# Mutating a minibinder against GrpE

The target is the protein GrpE from Streptomyces.

Target sequence: MAGTRAPGETVRAELAERTADLQRVKAEYDNYRKRVRRDRLAVREVAVANVLRELLPVLDAVERACAHEPPTPGLREIAETLDARTGALGLVAFGAVGDPFDPARHEALAHEVSATAARPVCTAVLRPGYRVGDQLLRPACVEVTGPR

Starting binder sequence: SPRIRLSSDTRAAIRRVLRNLRARLRRIRRGGSGDSSDSSFLIQILEDVISFLEQILRNAVVDDDFDDHF

In silico complex, binder last:
């Protein structure tokens, strides 16, 4: 800062410097707030995943009951409500006949070799897999047919 | 709601999960969390899931009175 500036120039320079200081502090505060929010959301996601993991035996039991006989209207309503409530929490079921086999998501309990198969494919789903977001809660248990 | 026949295995699975979720809820309520905003969120989820599972058991009690074999 030069001591020969006009008074109006000195005031403008000081104002600009204070404004830049305030902008820097605000940016640091905004970055802190974003980090805190991200960390809280991550903690909540883990907590939700843990609750959903505890529910998996119930989902399996209801699916078994529905698979053996045509479900009663009451059992169907329970299954639909479970699906809706868990889906609202972010639960996603996976593992279907015809899916490409993916060892990150599927556990093969039986493997048949086919001379005509180009890629491993799930040919039966013994138990569905579940995830929430990017978090795998459990792999799908499948039978696979494919090349060696 | 119509009464629902559930196997002993299905009811046992529901009861086991209820015990686990209730224990988790009690631990959170005793002040294991320092942030009331995060605790309130998890408490709400646990209460909703627990209430739903309790409703399932309440609606299905009839089938267990005499053994699953007829």
């Amino acid at each position: 800062m030069a001591g020969t500036r006009a008074p109006g120039e000195t005031v403008r320079a000081e104002l600009a410097e204070r404004t830049a200081d305030l902008q820097r502090v605000k940016a640091e505060y905004d970055n802190y707030r974003k980090r805190v929010r991200r960390d809280r959301l991550a903690v909540r996601e883990v907590a939700v995943a843990n609750v959903l993991r505890e529910l998996l035996p119930v989902l399996d039991a209801v699916e078994r009951a529905c698979a053996h006989e045509p479900p009663t209207p009451g059992l169907r309503e329970i299954a639909e409500t479970l699906d809706a409530r868990t889906g609202a929490l972010g639960l996603v079921a996976f593992g279907a006949v015809g899916d490409p086999f993916d060892p990150a998501r599927h556990e093969a309990l039986a493997h048949e070799v086919s001379a005509t198969a180009a890629r491993p494919v799930c040919t039966a789903v013994l138990r569905p897999g579940y995830r929430v977001g990017d978090q795998l809660l459990r792999p799908a248990c499948v039978e696979v047919t494919g090349p060696r | 709601s119509p009464r629902i026949r559930l196997s002993s295995d299905t009811r046992a699975a529901i009861r086991r999960v209820l015990r686990n979720l209730r224990a988790r809820l009690r631990r959170i309520r005793r002040g294991g969390s320092g942030d009331s905003s995060d605790s309130s969120f998890l408490i709400q989820i646990l209460e909703d899931v627990i209430s739903f599972l309790e409703q399932i058991l309440r609606n299905a009690v009839v089938d267990d009175d005499f053994d699953d074999h007829f």

All structures and binding outcomes below come from computation, and none has been measured.

## Design 1: P2I/L42F

With P2I/L42F, predicted binding comes out weaker than for the starting binder, which remains the working design. Binder P2 lies in a loop with no lasting target contact, while L42, in helix 2, rests against target A47. The mutant cannot be placed reliably. A phenylalanine ring may crowd A47, but the two mutations are not tested separately.

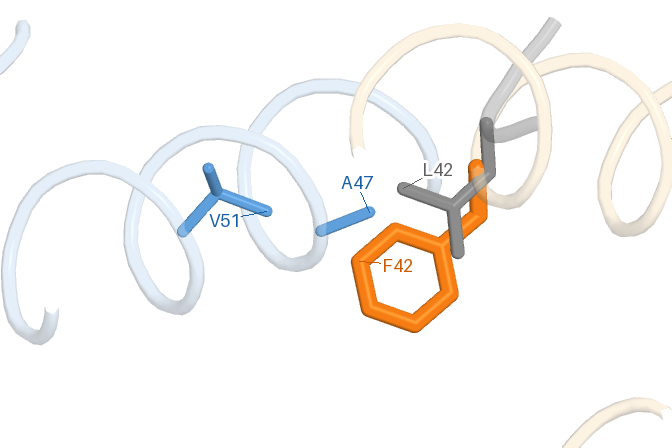
L42F beside target A47 and V51, with the old side chain gray, the new one orange and target residues blue. Each close-up shows one of several predicted models, with close polar atoms joined by dashes; the text goes by what most predictions agree on, which may be fewer bonds.

## Design 2: L46R/F52I

Relative to the working design, L46R/F52I lowers predicted affinity. Both positions are in helix 2, where L46 meets target V51 and F52 lies across target T81, L82 and R85. The mutant's pose is uncertain. Burying a charge and shrinking a broad hydrophobic side chain could each be costly.

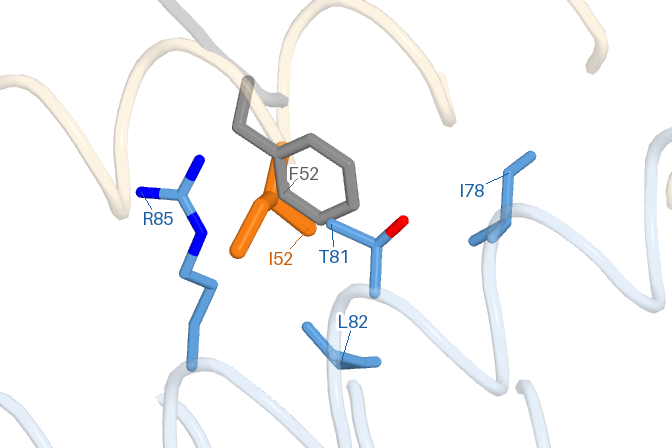
F52I with target I78, T81, L82 and R85.

## Design 3: D9E

Should the binder carry D9E, its affinity is expected to hold about steady. In helix 1, D9 has no persistent partner, whereas the longer glutamate forms a salt bridge with target R64. Water competes for exposed charges, which may explain why the pair adds little. The working design keeps D9.

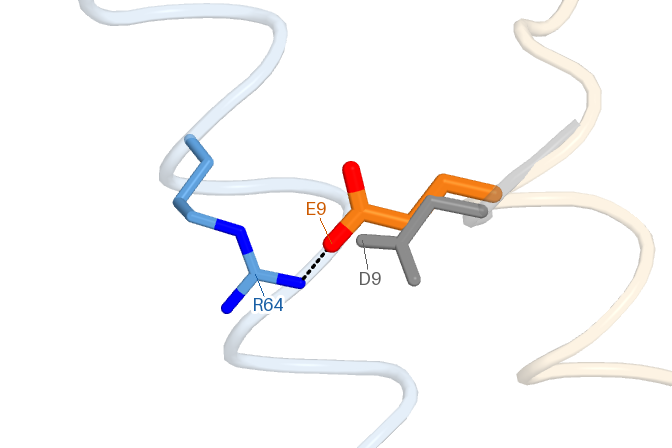
D9E with target R64.

## Design 4: N20F/D48S

Following N20F/D48S, the modelled complex shows impaired binding. N20, in helix 1, hydrogen-bonds to target E54, and D48, in helix 2, grazes target R85. No dependable pose emerges for the mutant. Phenylalanine cannot supply that hydrogen bond and serine removes a negative charge near the arginine, so either could be responsible.

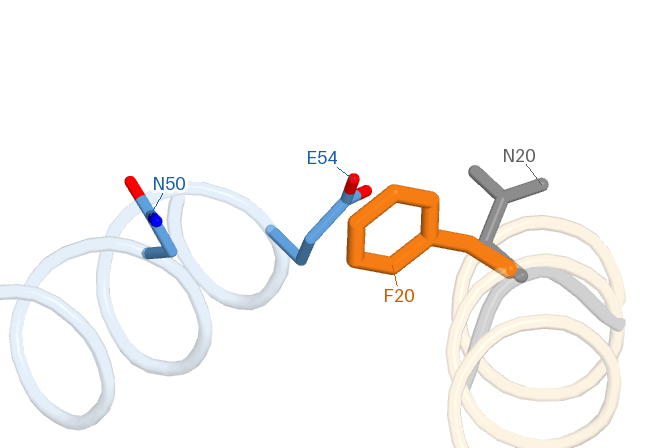
N20F with target N50 and E54, the variant overlaid on the earlier design's pose.

## Design 5: R30A

Carrying R30A, the binder forms a predicted interaction that roughly matches the working design's. Neither arginine nor alanine at this helix 1 position keeps contact with the target, so little is at stake. R30 stays.

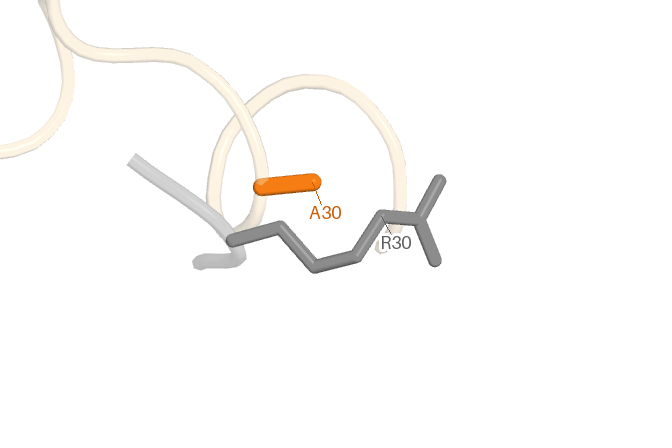
R30A, with no target residue near enough to draw.

## Design 6: F52N

With F52N, computed binding comes out weaker, and the model cannot settle on a pose. A small polar amide replaces the ring that covers target T81, L82 and the stem of R85. This single mutation suggests that the patch needs hydrophobic cover.

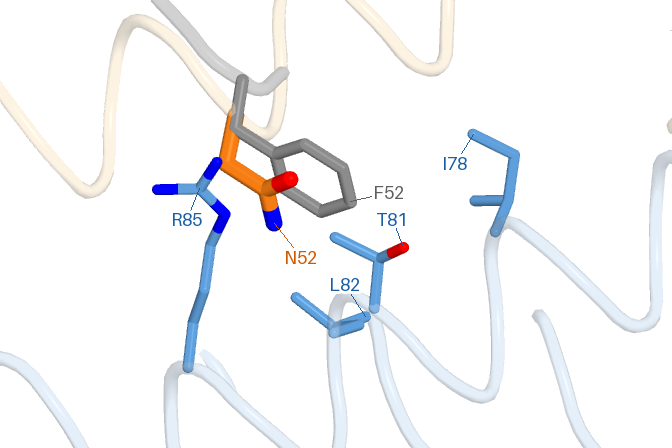
F52N with target I78, T81, L82 and R85.

## Design 7: A13T/D63T

Against the working design, A13T/D63T raises predicted affinity. In helix 1, A13 only brushes target P57, V58 and A61, while threonine settles against P57. Loop position 63 has no steady contact before or after. A better fit at 13 is plausible, though neither mutation is isolated. Both enter the working design.

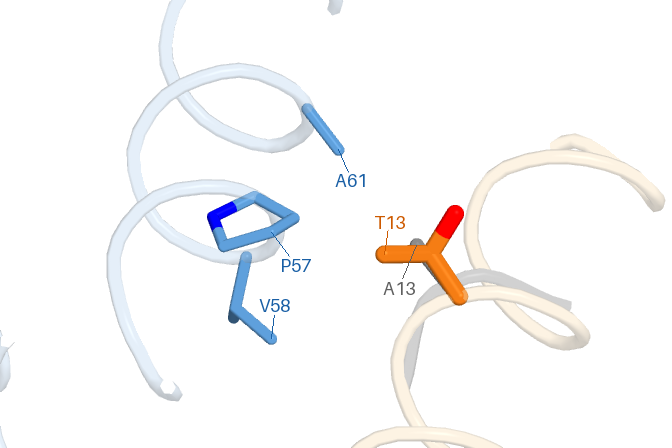
A13T with target P57, V58 and A61.

## Design 8: T13M/F41L

Should the binder carry T13M/F41L, its affinity is predicted to fall. Methionine reaches target V58 as well as P57, but binder T10 loses target A61 and binder I14 loses V58. In helix 2, F41 touches target R44 and V48, and leucine retains only R44. The longer residue at 13 may displace its neighbours, although F41L could also contribute.

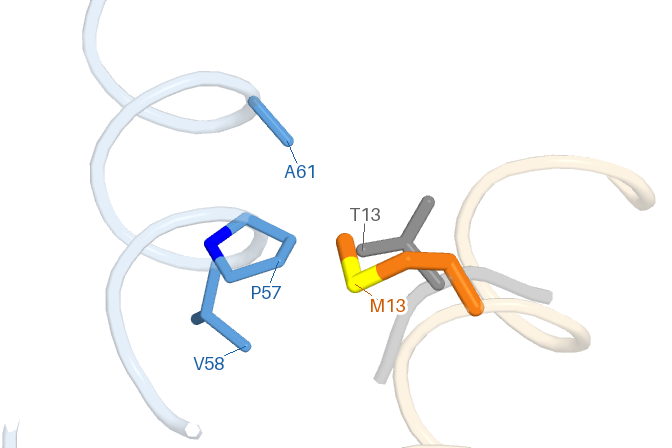
T13M with target P57, V58 and A61.

## Design 9: R24S/L46I

Following R24S/L46I, the complex shows poorer predicted binding. Serine gives up the salt bridge from R24, in helix 1, to target E54. Isoleucine preserves the contact with target V51, while binder D38 no longer leans on target R40. The missing bridge is a likely cause, but isoleucine's different shape may matter too.

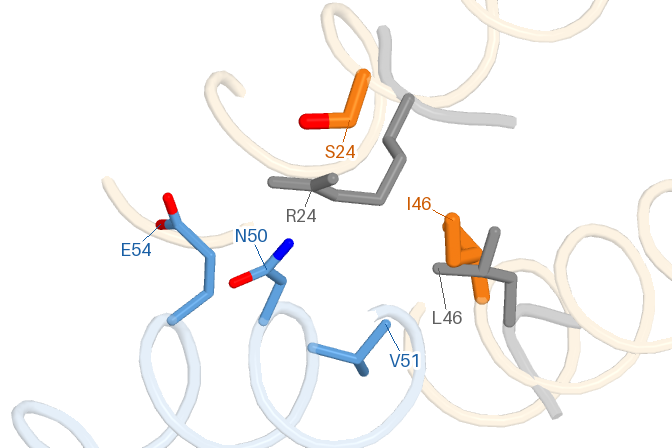
R24S/L46I with target N50, V51 and E54.

## Design 10: H69D

Carrying H69D, the binder is predicted to bind about as well as the working design. This position in the C-terminal loop has no regular target partner as either residue, so the added charge seems to go unfelt. H69 is retained.

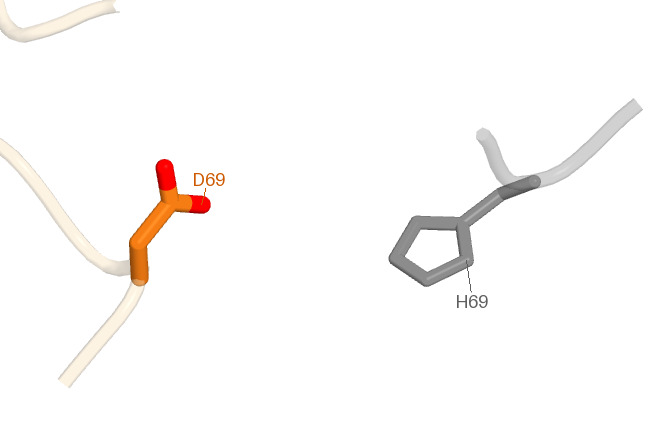
H69D, with the old binder overlaid on the new pose and no target residue near enough to draw.

## Design 11: L46R

With L46R alone, predicted binding comes out far weaker, and the binder has no well-defined placement. Leucine offers target V51 a nonpolar partner, whereas arginine would have to shed water from its charge to sit there. This mutation could account for design 2 without any help from F52I.

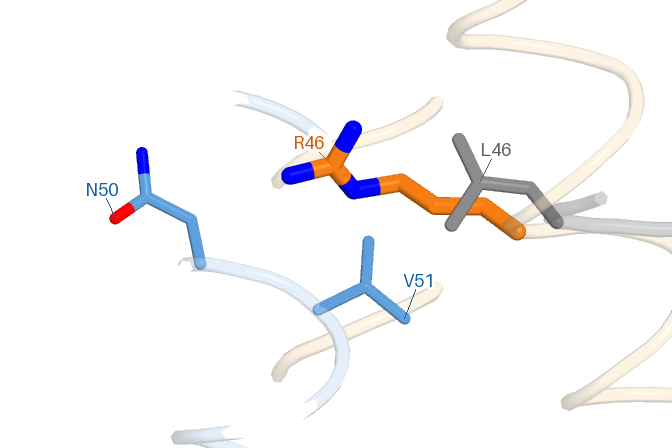
L46R with target N50 and V51.

## Design 12: R3A

Compared with the working design, R3A leaves computed affinity near baseline. R3, in the N-terminal loop, holds no stable contact, and alanine merely skims target T72. Neither appears to contribute much, and R3 stays.

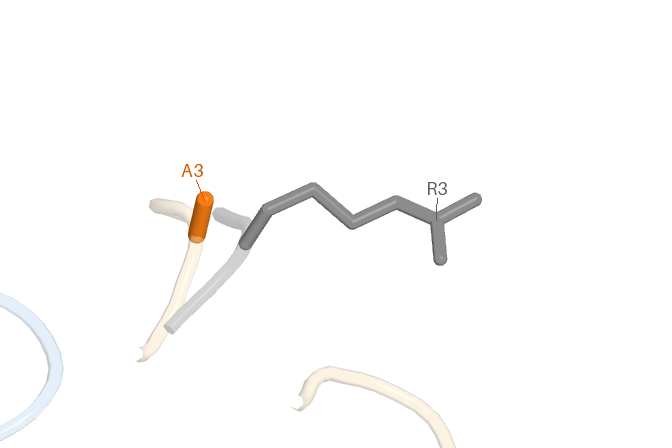
R3A, with no target residue near enough to draw.

## Design 13: T13L/R24Q

Should the binder carry T13L/R24Q, its modelled affinity drops. Leucine still meets target P57, but glutamine trades the salt bridge to target E54 for glancing contacts with target N50 and V51. As in design 8, binder T10 and I14 lose their hold on target A61 and V58. The repetition suggests that large residues at 13 disturb helix 1, though the lost bridge may share the blame.

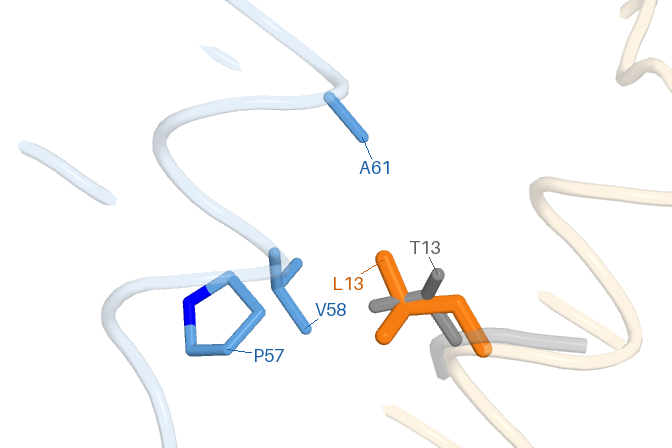
T13L with target P57, V58 and A61.

## Design 14: I56N

Following I56N, the modelled complex shows severely impaired binding and an unreliable pose. I56, in helix 2, sits against target I78. Asparagine is similar in size but polar, so the loss probably reflects the need for a hydrophobic partner there.

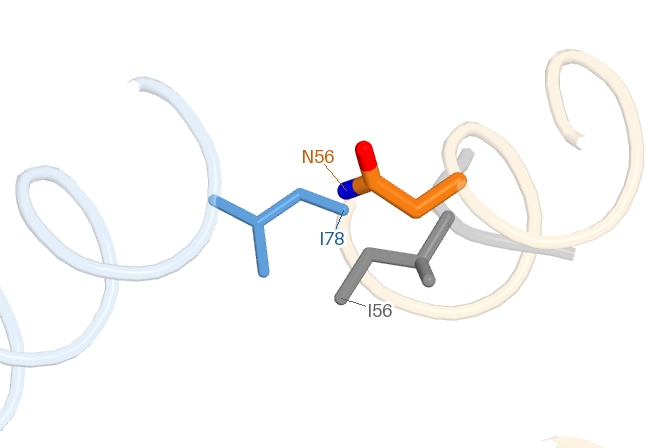
I56N with target I78.

## Design 15: V17R

Carrying V17R, the binder forms a weaker predicted interaction than the working design. V17, in helix 1, nestles against target V58. Arginine touches target E54, P57 and V58 and forms a salt bridge with E54. The wider contact does not explain the decline, but a bulky charged group may be costly to fit beside this nonpolar surface.

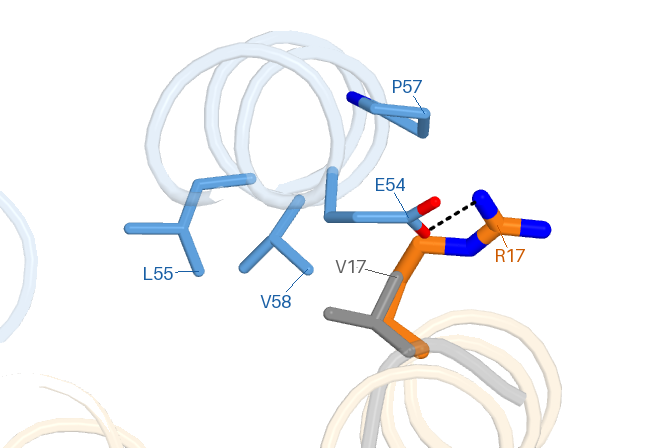
V17R with target E54, L55, P57 and V58.

## Design 16: I4T/F41Y

With I4T/F41Y, predicted binding comes out stronger. Loop residue I4 contacts target G74 and I78, and the smaller threonine adds target L75, perhaps by tucking in closer. Tyrosine at 41 stays against target R44 but loses V48, so that contact is evidently not essential. Credit cannot be divided, and both mutations join the working design.

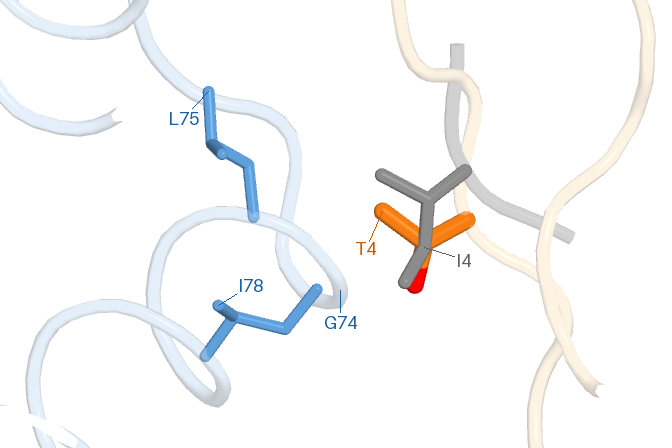
I4T with target G74, L75 and I78.

## Design 17: T4V

From this new baseline, T4V raises predicted affinity. Valine touches the same target residues, G74, L75 and I78. It keeps threonine's branched shape but replaces the hydroxyl with a methyl, which probably suits this nonpolar patch better. V4 is carried forward.

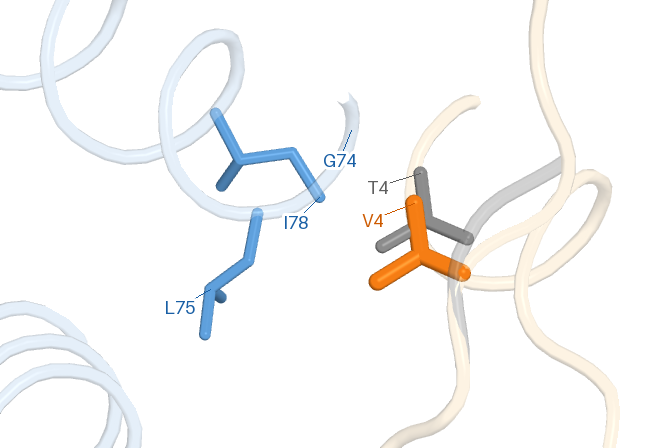
T4V with target G74, L75 and I78.

## Design 18: V49F

Should the binder carry V49F, its affinity is expected to rise. In helix 2, V49 reaches only target L55, while phenylalanine extends to target R85, T86 and L89 as well. Binder D48 also gains a backbone hydrogen bond with R85. The ring appears to fill space that valine leaves empty, and the working design takes F49.

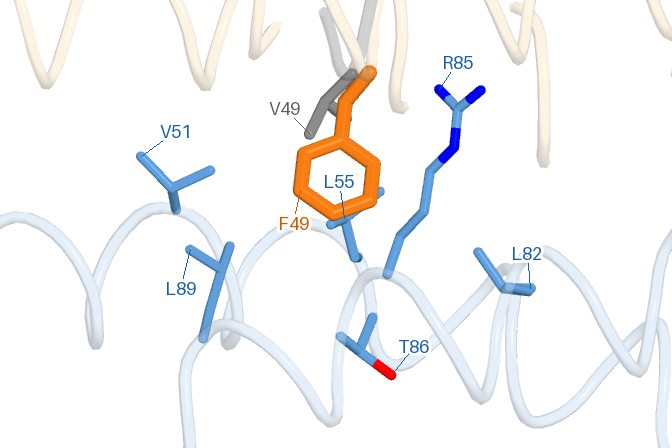
V49F with target V51, L55, L82, R85, T86 and L89.

## Design 19: I14P

Following I14P, the complex shows much weaker predicted binding. I14 presses against target V58, which proline scarcely reaches, and a new contact from binder L53 to V58 does not compensate. Proline also lacks the backbone NH that a helix uses for hydrogen bonding, so it may distort helix 1. I14 stays.

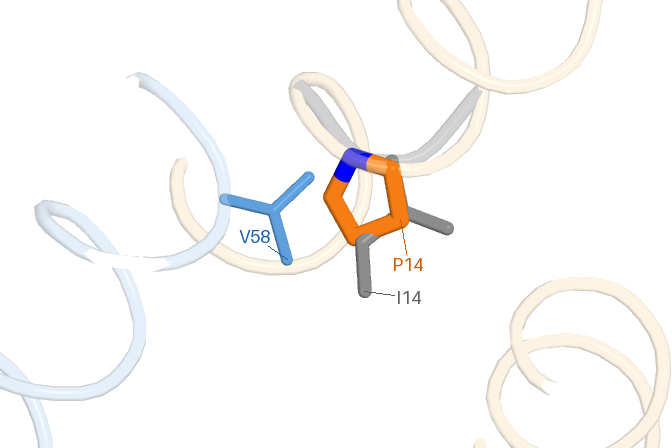
I14P with target V58.

## The final design

The best overall is design 18, which differs from the start by I4V/A13T/F41Y/V49F/D63T. Its predicted binding is far stronger than the starting binder's, and its interface is modelled with confidence.

Final binder sequence: SPRVRLSSDTRATIRRVLRNLRARLRRIRRGGSGDSSDSSYLIQILEDFISFLEQILRNAVVTDDFDDHF

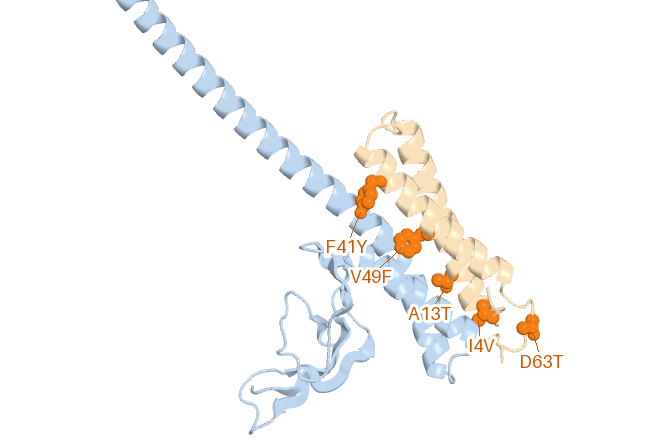
The whole final complex, with the target pale blue, the binder pale orange and side chains that differ from the start as orange spheres.

## What GrpE wants from a binder

The predictions favor a hydrophobic face on binder helix 2, with L46 against target V51, I56 against target I78, and F52 across target I78, T81, L82 and R85. Position 49 does better with phenylalanine than valine, spanning target L55, R85, T86 and L89. In the N-terminal loop, valine at 4 suits target G74, L75 and I78.

Along target P57 and V58, the models favor compact side chains on helix 1: T13, I14 and V17. Polar contacts complete the interface, with binder N20 and R24 engaging target E54 and binder D38 pairing with target R40 and R44. The evidence for T13, N20, R24 and Y41, which lies against target R44, comes only from paired mutations, and D38 is untested.

The predictions disfavor arginine at binder positions 17 and 46, asparagine at 52 and 56, proline at 14, and probably long side chains at 13. The mutations tried at 3, 9, 30 and 69 make little difference. An added salt bridge alone is no assurance of improvement, and the clearest predicted gains come from matching nonpolar side chains to the target's nonpolar surface.